# Mutating an antibody against Cyanovirin-N

A lone arginine stood out in this site on Cyanovirin-N, the only positive charge among acidic, polar and hydrophobic neighbours. An antibody Fv modelled against the site was mutated stepwise, always starting from the best design so far, the incumbent. However plausible, the structures and binding effects were computed, not measured.

Target sequence: MSFSQSSEDIRMEGPVLHARCRDEEGNWHHSSLNLNDFLGNNDGRLDPEGSNFFETCSGCGMNGSSIIAVLRQVDGSYDEVVMDLDQLIGNDNGRLVRA

Starting antibody: VH: QVQLQHSGGGLEQPGGSLRISCAASGFDIKDESMSWVRQAPGKGLQWVSTINAGGSSTHYADSVRGRFTVSRDTSKNMVYLQMNSLRVEDTALYYCVKLDFGSDFWGQGTLVTVSS VL: DIQMTQSPATLSVSPGETVTLSCRASQSIRLLLAWYRHKAGQAPMILVSGASNRASGAPARFSGSGYGTEFTLTITSLQSEDFAVYYCLQMSPSSWTFGQGTKVEVK

Co-folded model of the target and the binder:
Amino acid sequence: MSFSQSSEDIRMEGPVLHARCRDEEGNWHHSSLNLNDFLGNNDGRLDPEGSNFFETCSGCGMNGSSIIAVLRQVDGSYDEVVMDLDQLIGNDNGRLVRA
Amino acid sequence: QVQLQHSGGGLEQPGGSLRISCAASGFDIKDESMSWVRQAPGKGLQWVSTINAGGSSTHYADSVRGRFTVSRDTSKNMVYLQMNSLRVEDTALYYCVKLDFGSDFWGQGTLVTVSS
Amino acid sequence: DIQMTQSPATLSVSPGETVTLSCRASQSIRLLLAWYRHKAGQAPMILVSGASNRASGAPARFSGSGYGTEFTLTITSLQSEDFAVYYCLQMSPSSWTFGQGTKVEVK
């Protein structure tokens, strides 16, 4: 199940994704998930097979279900990238998880 | 500890040339994008030029394109700005800047004065 | 060419006040914006990167927001060192553009 369809108040604090997630009984829970644990930066692209993307990130935020991040490229410049997190992140009974 | 040391500023006549330099320590410039920013007396900050980490990509503000050349010597860890066809409006304090995830390092600046 | 316009040009305030500075881009720069404080006789200091990420070493009283063309910097409880000129900067890979600056001065 996509987390965006069952979650509200979705935001980033540094590398940490926060949301209020609805459980299977309809109750809401605050949950967080540190995206540094499974997102990396590969030449200015978010890499779900990497880690520690925030070490080379000048800022990030959410637009709907997508993370928007400003990442360092190998040439030392920074540019913005967007990744839809609905395919990567799920809601397990009120808790944010990697899908 | 990151340090950026400037040199080469001074007084020139309009139409003249000057090269200013920035010596980096505490990091290798081959791995970094390096920029020049200037501030004319009583004015705001103005970006001048950037040389990217590979050294093959250089960028210039419109006001200096064709007159200024940014370059580097990675063996000496130095960044240069060659300023040709100088104009009075190029009079400014010139800063060398290391761009790093919103933790930029700025040198102390070097003054270039262009007057007849 | 991307133009960056700051407002107000000058702001006269007392220590301890909370202020908001504005920056507008002539076209979308998405999140590619930084804020700087420039005190006379010192090098500029980065305060915010990526529109809202507080830079390392920047005091917690500084916060940024915005996306696209409109951006703000908020300073809560102004301190004596905050009376300075503030610049926004768009930071695309190929060019930078500073705003003209906002001078924050003591009332």

H: and L: mark the antibody's heavy and light chains, and target residues have no prefix. Numbering is sequential along each chain.

## Step 1: H:Ser33 to Gln

H:Ser33, in CDR-H1, rested against Gly76. Changing it to glutamine was predicted to strengthen binding, and the variant became the incumbent. The longer side chain reached Ser77 as well as Gly76, probably helping by covering more surface.

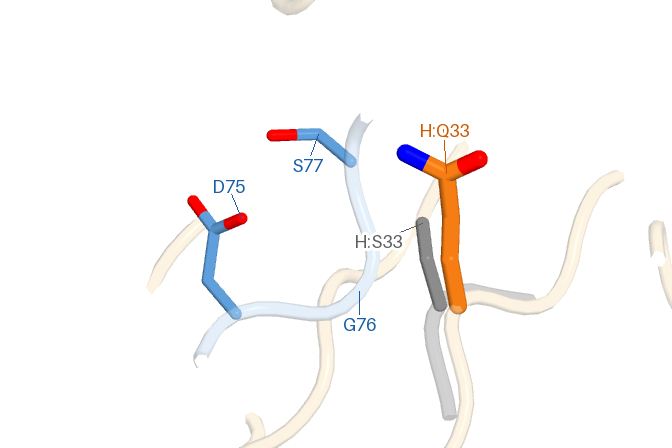
H:Ser33 to Gln beside Asp75, Gly76 and Ser77, with the old side chain gray, the new one orange and target residues blue. Throughout, dashed lines are the polar contacts of just the one model drawn; the description keeps to bonds found in a majority of the models.

## Step 2: L:Arg30 to Ser, L:Ser49 to Ala, L:Pro93 to Glu

L:Arg30 in CDR-L1 formed a salt bridge with Asp79 and touched Glu80. Framework residue L:Ser49 hydrogen-bonded to the Ser58 backbone, and L:Pro93 in CDR-L3 lay against Asp79.

Predicted binding was far weaker. No reliable pose emerged, but removing a positive charge and adding a negative one near Asp79 plausibly created repulsion.

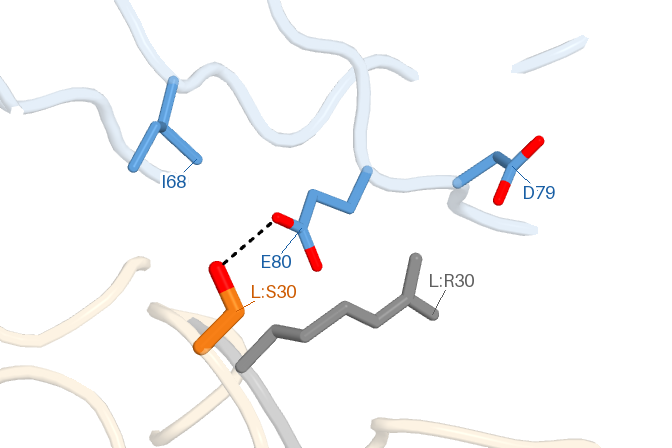
L:Arg30 to Ser, with Ile68, Asp79 and Glu80.

## Step 3: H:Asn52 to His, H:Asp100 to Glu

H:Asn52 in CDR-H2 hydrogen-bonded to Asp75, while H:Asp100 in CDR-H3 had no stable contact.

The pair was expected to hurt binding and was dropped. Histidine kept the hydrogen bond, glutamate found no partner, and L:Pro93 gained contact with Ser77. These contacts did not explain the loss.

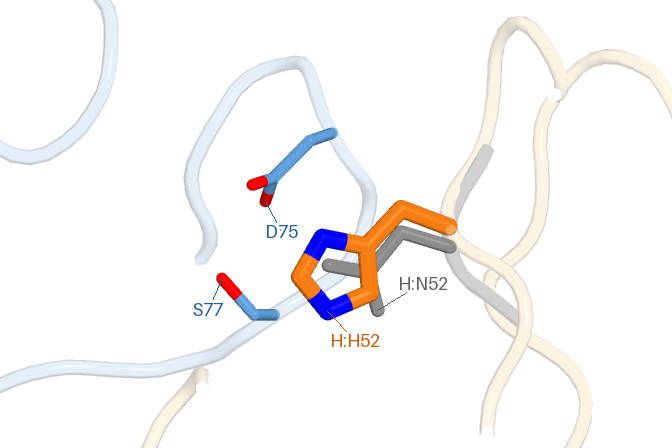
H:Asn52 to His, with Asp75 and Ser77.

## Step 4: H:Leu99 to Thr, H:Gly102 to Pro, L:Asn53 to Arg

H:Leu99 and H:Gly102, both in CDR-H3, made no lasting contact. L:Asn53 in CDR-L2 lay against Ser58 and Gly59, hydrogen-bonding to the Ser58 backbone.

The combination was predicted to be beneficial and became the incumbent. Arginine traded the old hydrogen bond for bonds to the Phe54 and Cys57 backbones, and packed against Phe54 too. H:Thr99 grazed Tyr78, and H:Pro102 grazed Cys57. Arginine's reach and hydrogen-bond donors suit exposed carbonyls, though proline may also have helped by stiffening its loop.

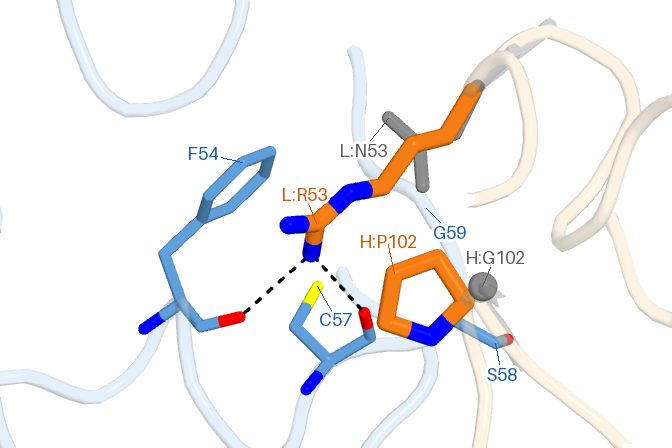
L:Asn53 to Arg and H:Gly102 to Pro, with Phe54, Cys57, Ser58 and Gly59.

## Step 5: L:Arg30 to Tyr, L:Arg53 to His

Rings replaced the arginine paired with Asp79 and the one bonded to the Phe54 and Cys57 backbones. This was predicted to weaken binding greatly, and the complex could not be modelled with confidence. Neither ring is reliably positive, so both interactions may have suffered.

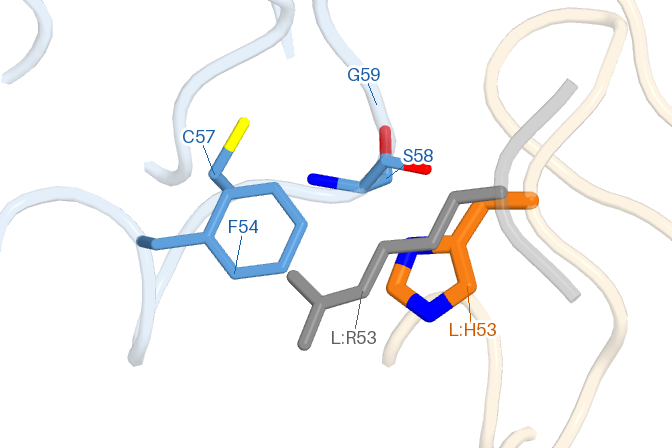
L:Arg53 to His, with Phe54, Cys57, Ser58 and Gly59.

## Step 6: L:Leu31 to Asn, L:Pro93 to Lys

L:Leu31 in CDR-L1 nestled against Cys60, Ile68 and Val70, its backbone bonded to Glu80. L:Pro93 touched Asp79.

The mutations were predicted to be severely damaging. Without a dependable pose the cause was uncertain, but polar asparagine seemed a poor match for that hydrophobic patch.

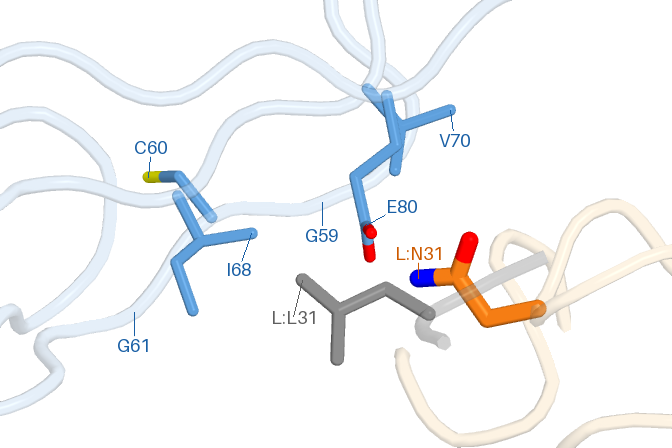
L:Leu31 to Asn, with Cys60, Ile68, Val70 and Glu80.

## Step 7: H:Asp31 to Tyr, H:Gln33 to Asn, H:Phe101 to Tyr

In CDR-H1, the H:Asp31 backbone bonded to Arg72, and H:Gln33 covered Gly76 and Ser77. H:Phe101 in CDR-H3 touched Ser58 and Tyr78, its backbone hydrogen-bonded to the latter.

Predicted binding was much weaker. H:Tyr31 kept its backbone bond and H:Asn33 gained one to Gly76 but left Ser77, while H:Tyr101 lost the bond to Tyr78. Nearby, H:Glu32 lost its salt bridge with Arg72 and H:Ala53 its hold on Asp75, suggesting that the heavy-chain loops had shifted.

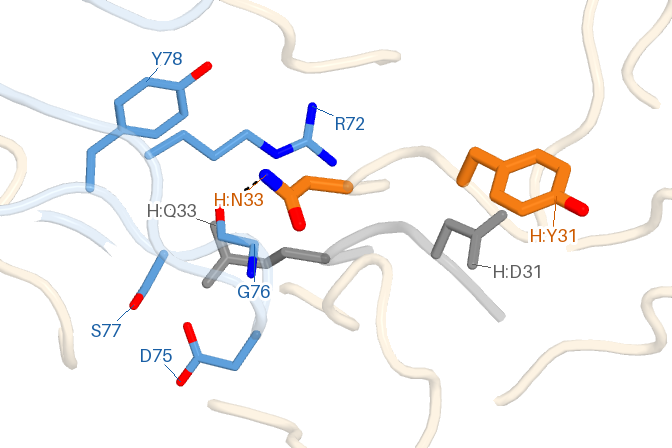
H:Gln33 to Asn and H:Asp31 to Tyr, with Arg72 and Asp75 through Tyr78.

## Step 8: H:Phe101 to Leu, L:Leu31 to Lys, L:Arg53 to Lys

H:Phe101 met Ser58 and Tyr78, L:Leu31 covered the hydrophobic patch, and L:Arg53 bonded to the target's backbone.

Together, the changes were expected to hurt binding badly, and they gave no trustworthy pose. Placing a charge against Ile68 and Val70 was one possible cost, alongside losing an aromatic ring and arginine's branched tip.

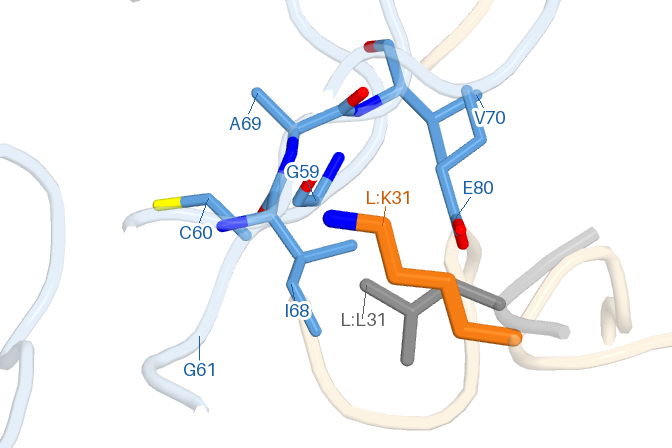
L:Leu31 to Lys, laid onto the earlier design's pose, with Cys60, Ile68, Val70 and Glu80.

## Step 9: H:Asp100 to His, L:Arg30 to Ala, L:Ser49 to His

H:Asp100 brushed Tyr78, L:Arg30 paired with Asp79, and L:Ser49 bonded to the Ser58 backbone.

This set was predicted to be deleterious. H:His100 reached Arg72 and L:His49 added a hydrogen bond to Ser58. However, the Asp79 salt bridge vanished, and L:Leu31 let go of Val70 and Glu80. The losses in CDR-L1 apparently outweighed the gains.

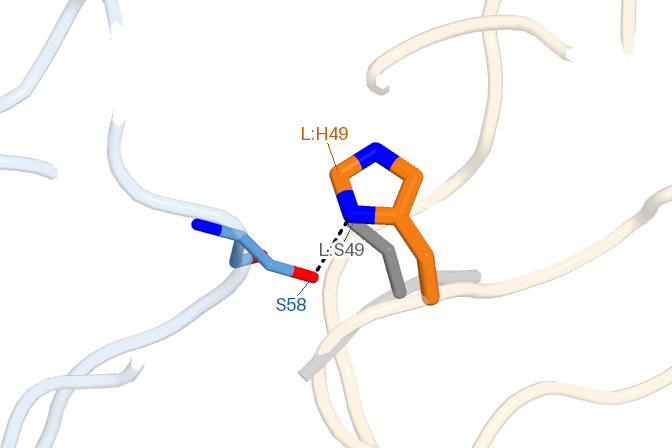
L:Ser49 to His, with Ser58.

## Step 10: L:Arg30 to Lys, L:Leu31 to Gly

These neighbours supplied the Asp79 salt bridge and the packing against Cys60, Ile68 and Val70. Replacing them was predicted to weaken binding. Lysine touched Glu80 but made no salt bridge, while glycine kept only the backbone bond to Glu80. Charge alone seemed insufficient to reproduce arginine's contact, though the uncovered patch could equally explain the result.

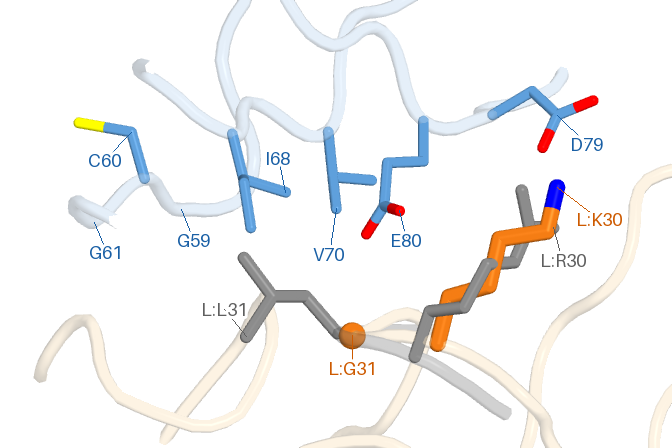
L:Leu31 to Gly and L:Arg30 to Lys, with Cys60, Ile68, Val70, Asp79 and Glu80.

## Step 11: H:Asp100 to Asn, L:Gly50 to Gln

H:Asp100 only skimmed Tyr78, whereas L:Gly50 in CDR-L2 hydrogen-bonded to Ser58, backbone to backbone.

Predicted binding was far weaker, with no credible pose. Such a close approach of backbones may have left little room for glutamine.

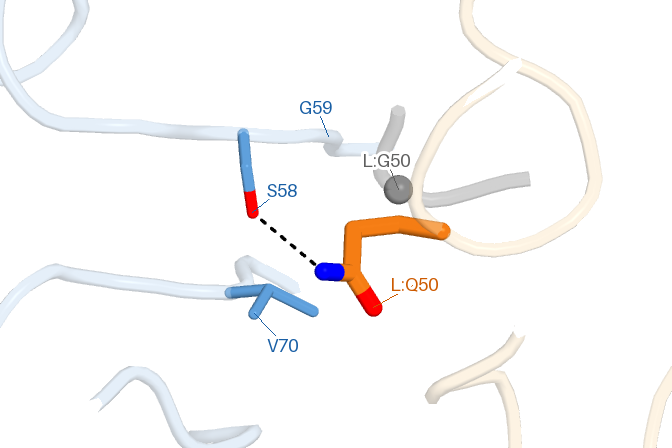
L:Gly50 to Gln, with Ser58, Gly59 and Val70.

## Step 12: H:Phe101 to Tyr, L:Gly50 to Arg, L:Arg53 to Tyr

All the original residues contacted Ser58, with H:Phe101 also bonding to Tyr78 and L:Arg53 to Phe54 and Cys57.

The variant was predicted to be strongly deleterious, and its placement was uncertain. Crowding where the glycine had been, or losing arginine's hydrogen bonds, could have contributed.

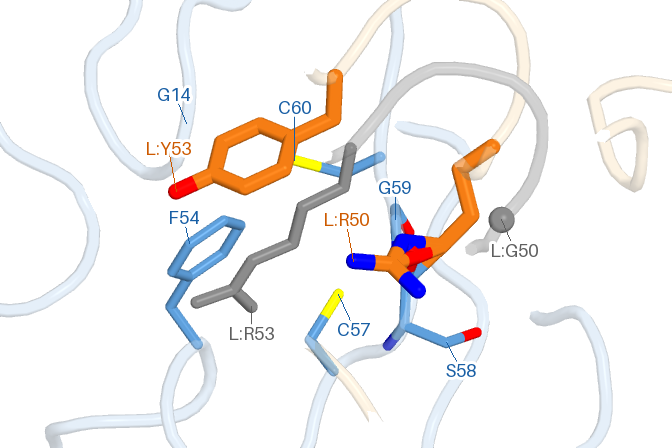
L:Arg53 to Tyr and L:Gly50 to Arg, with Phe54 and Cys57 through Cys60.

## Step 13: H:Asn52 to His, H:Gly54 to Tyr

In the incumbent's CDR-H2, H:Asn52 now touched Asp75 without a hydrogen bond, and H:Gly54 had no regular partner.

The pair was expected to help binding and was carried forward. Histidine hydrogen-bonded to Asp75, tyrosine lay against Val74, and L:Pro93 gained Ser77. Covering valine with an aromatic ring plausibly paid off. Since step 3 also included this histidine, its companion mutation or the changed background probably made the difference.

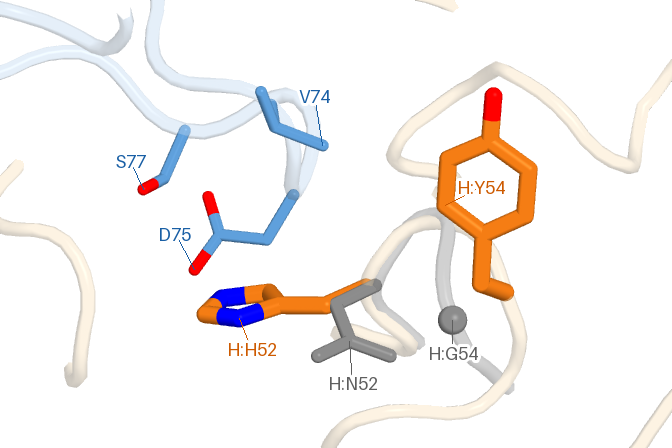
H:Asn52 to His and H:Gly54 to Tyr, with Val74, Asp75 and Ser77.

## Step 14: H:Ser57 to Ile, H:Asp100 to Glu, L:Met91 to Phe

H:Ser57 in CDR-H2 had no stable contact, H:Asp100 now formed a salt bridge with Arg72, and L:Met91 in CDR-L3 grazed Tyr78.

Predicted binding was weaker. Phenylalanine packed against Ser58, Val70 and Tyr78, and isoleucine found no partner. Glutamate lost the salt bridge, and H:Phe101 left Ser58. H:Glu100 had also featured in step 3, hinting that its extra length fitted this loop poorly.

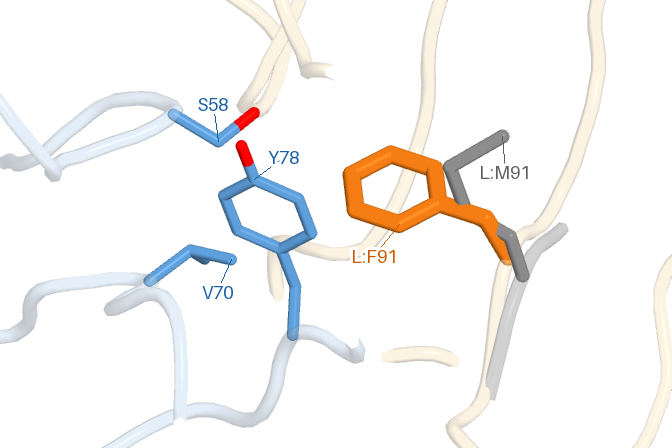
L:Met91 to Phe, with Ser58, Val70 and Tyr78.

## Step 15: H:Asp28 to Thr, L:Met91 to Phe

H:Asp28 in CDR-H1 made no persistent contact, and L:Met91 lightly touched Tyr78.

The pair was predicted to be roughly neutral, so the incumbent stayed. Phenylalanine met Val70 and Tyr78, and hydrogen bonds appeared nearby, but H:Phe101 again left Ser58. Gains and losses may have cancelled, which pointed to the other mutations as the trouble in step 14.

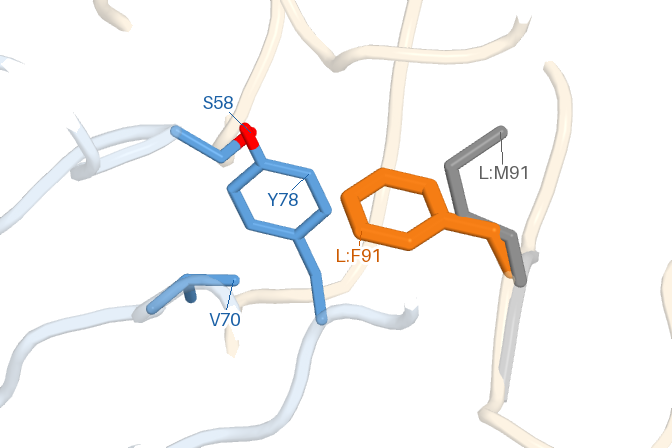
L:Met91 to Phe beside Ser58, Val70 and Tyr78.

## Step 16: H:Glu32 to Tyr, L:Arg53 to Phe

H:Glu32 in CDR-H1 formed a salt bridge with Arg72, and L:Arg53 bonded to the Phe54 and Cys57 backbones.

The aromatic replacements were predicted to weaken binding sharply. Tyrosine hardly reached Arg72, while phenylalanine kept arginine's packing but none of its hydrogen bonds. Packing apparently could not replace the polar interactions.

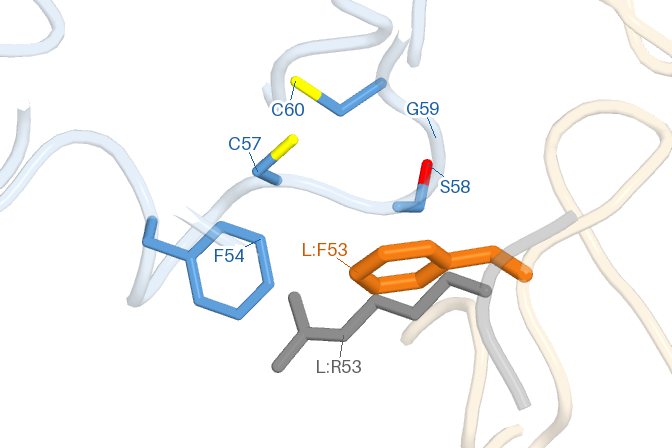
L:Arg53 to Phe, with Phe54 and Cys57 through Cys60.

## The resulting antibody

The best design came from step 13, with predicted binding far stronger than at the start and a confidently modelled interface. It carried H:Ser33 to Gln, H:Asn52 to His, H:Gly54 to Tyr, H:Leu99 to Thr, H:Gly102 to Pro and L:Asn53 to Arg.

Final antibody: VH: QVQLQHSGGGLEQPGGSLRISCAASGFDIKDEQMSWVRQAPGKGLQWVSTIHAYGSSTHYADSVRGRFTVSRDTSKNMVYLQMNSLRVEDTALYYCVKTDFPSDFWGQGTLVTVSS VL: DIQMTQSPATLSVSPGETVTLSCRASQSIRLLLAWYRHKAGQAPMILVSGASRRASGAPARFSGSGYGTEFTLTITSLQSEDFAVYYCLQMSPSSWTFGQGTKVEVK

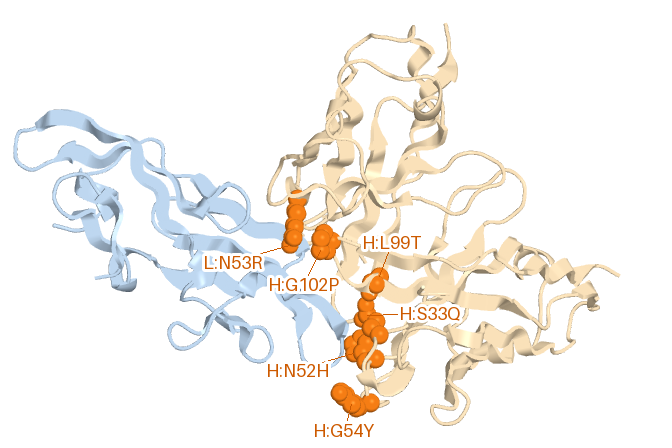
The whole final complex, with the target pale blue, the antibody pale orange and the mutated side chains as orange spheres.

## What this target wanted

Only H:Gln33 was tested alone, so the other preferences were inferred from combinations.

On the heavy chain, the predictions favored acids facing Arg72, specifically H:Glu32 and H:Asp100, and H:Phe101 against Tyr78. They also favored fuller coverage of Val74 through Ser77, with aromatic H:Tyr54, hydrogen-bonding H:His52 and the long, polar H:Gln33.

On the light chain, they favored L:Arg30 opposite Asp79, hydrophobic L:Leu31 on Cys60, Ile68 and Val70, tiny L:Gly50 beside Ser58, and L:Arg53 donating hydrogen bonds to the target's backbone.

They argued against breaking the salt bridges, replacing L:Leu31 with a polar residue or glycine, adding bulk at L:Gly50, and exchanging L:Arg53 for a ring. Even conservative swaps, such as arginine to lysine or aspartate to glutamate, appeared only in variants with weaker predicted binding.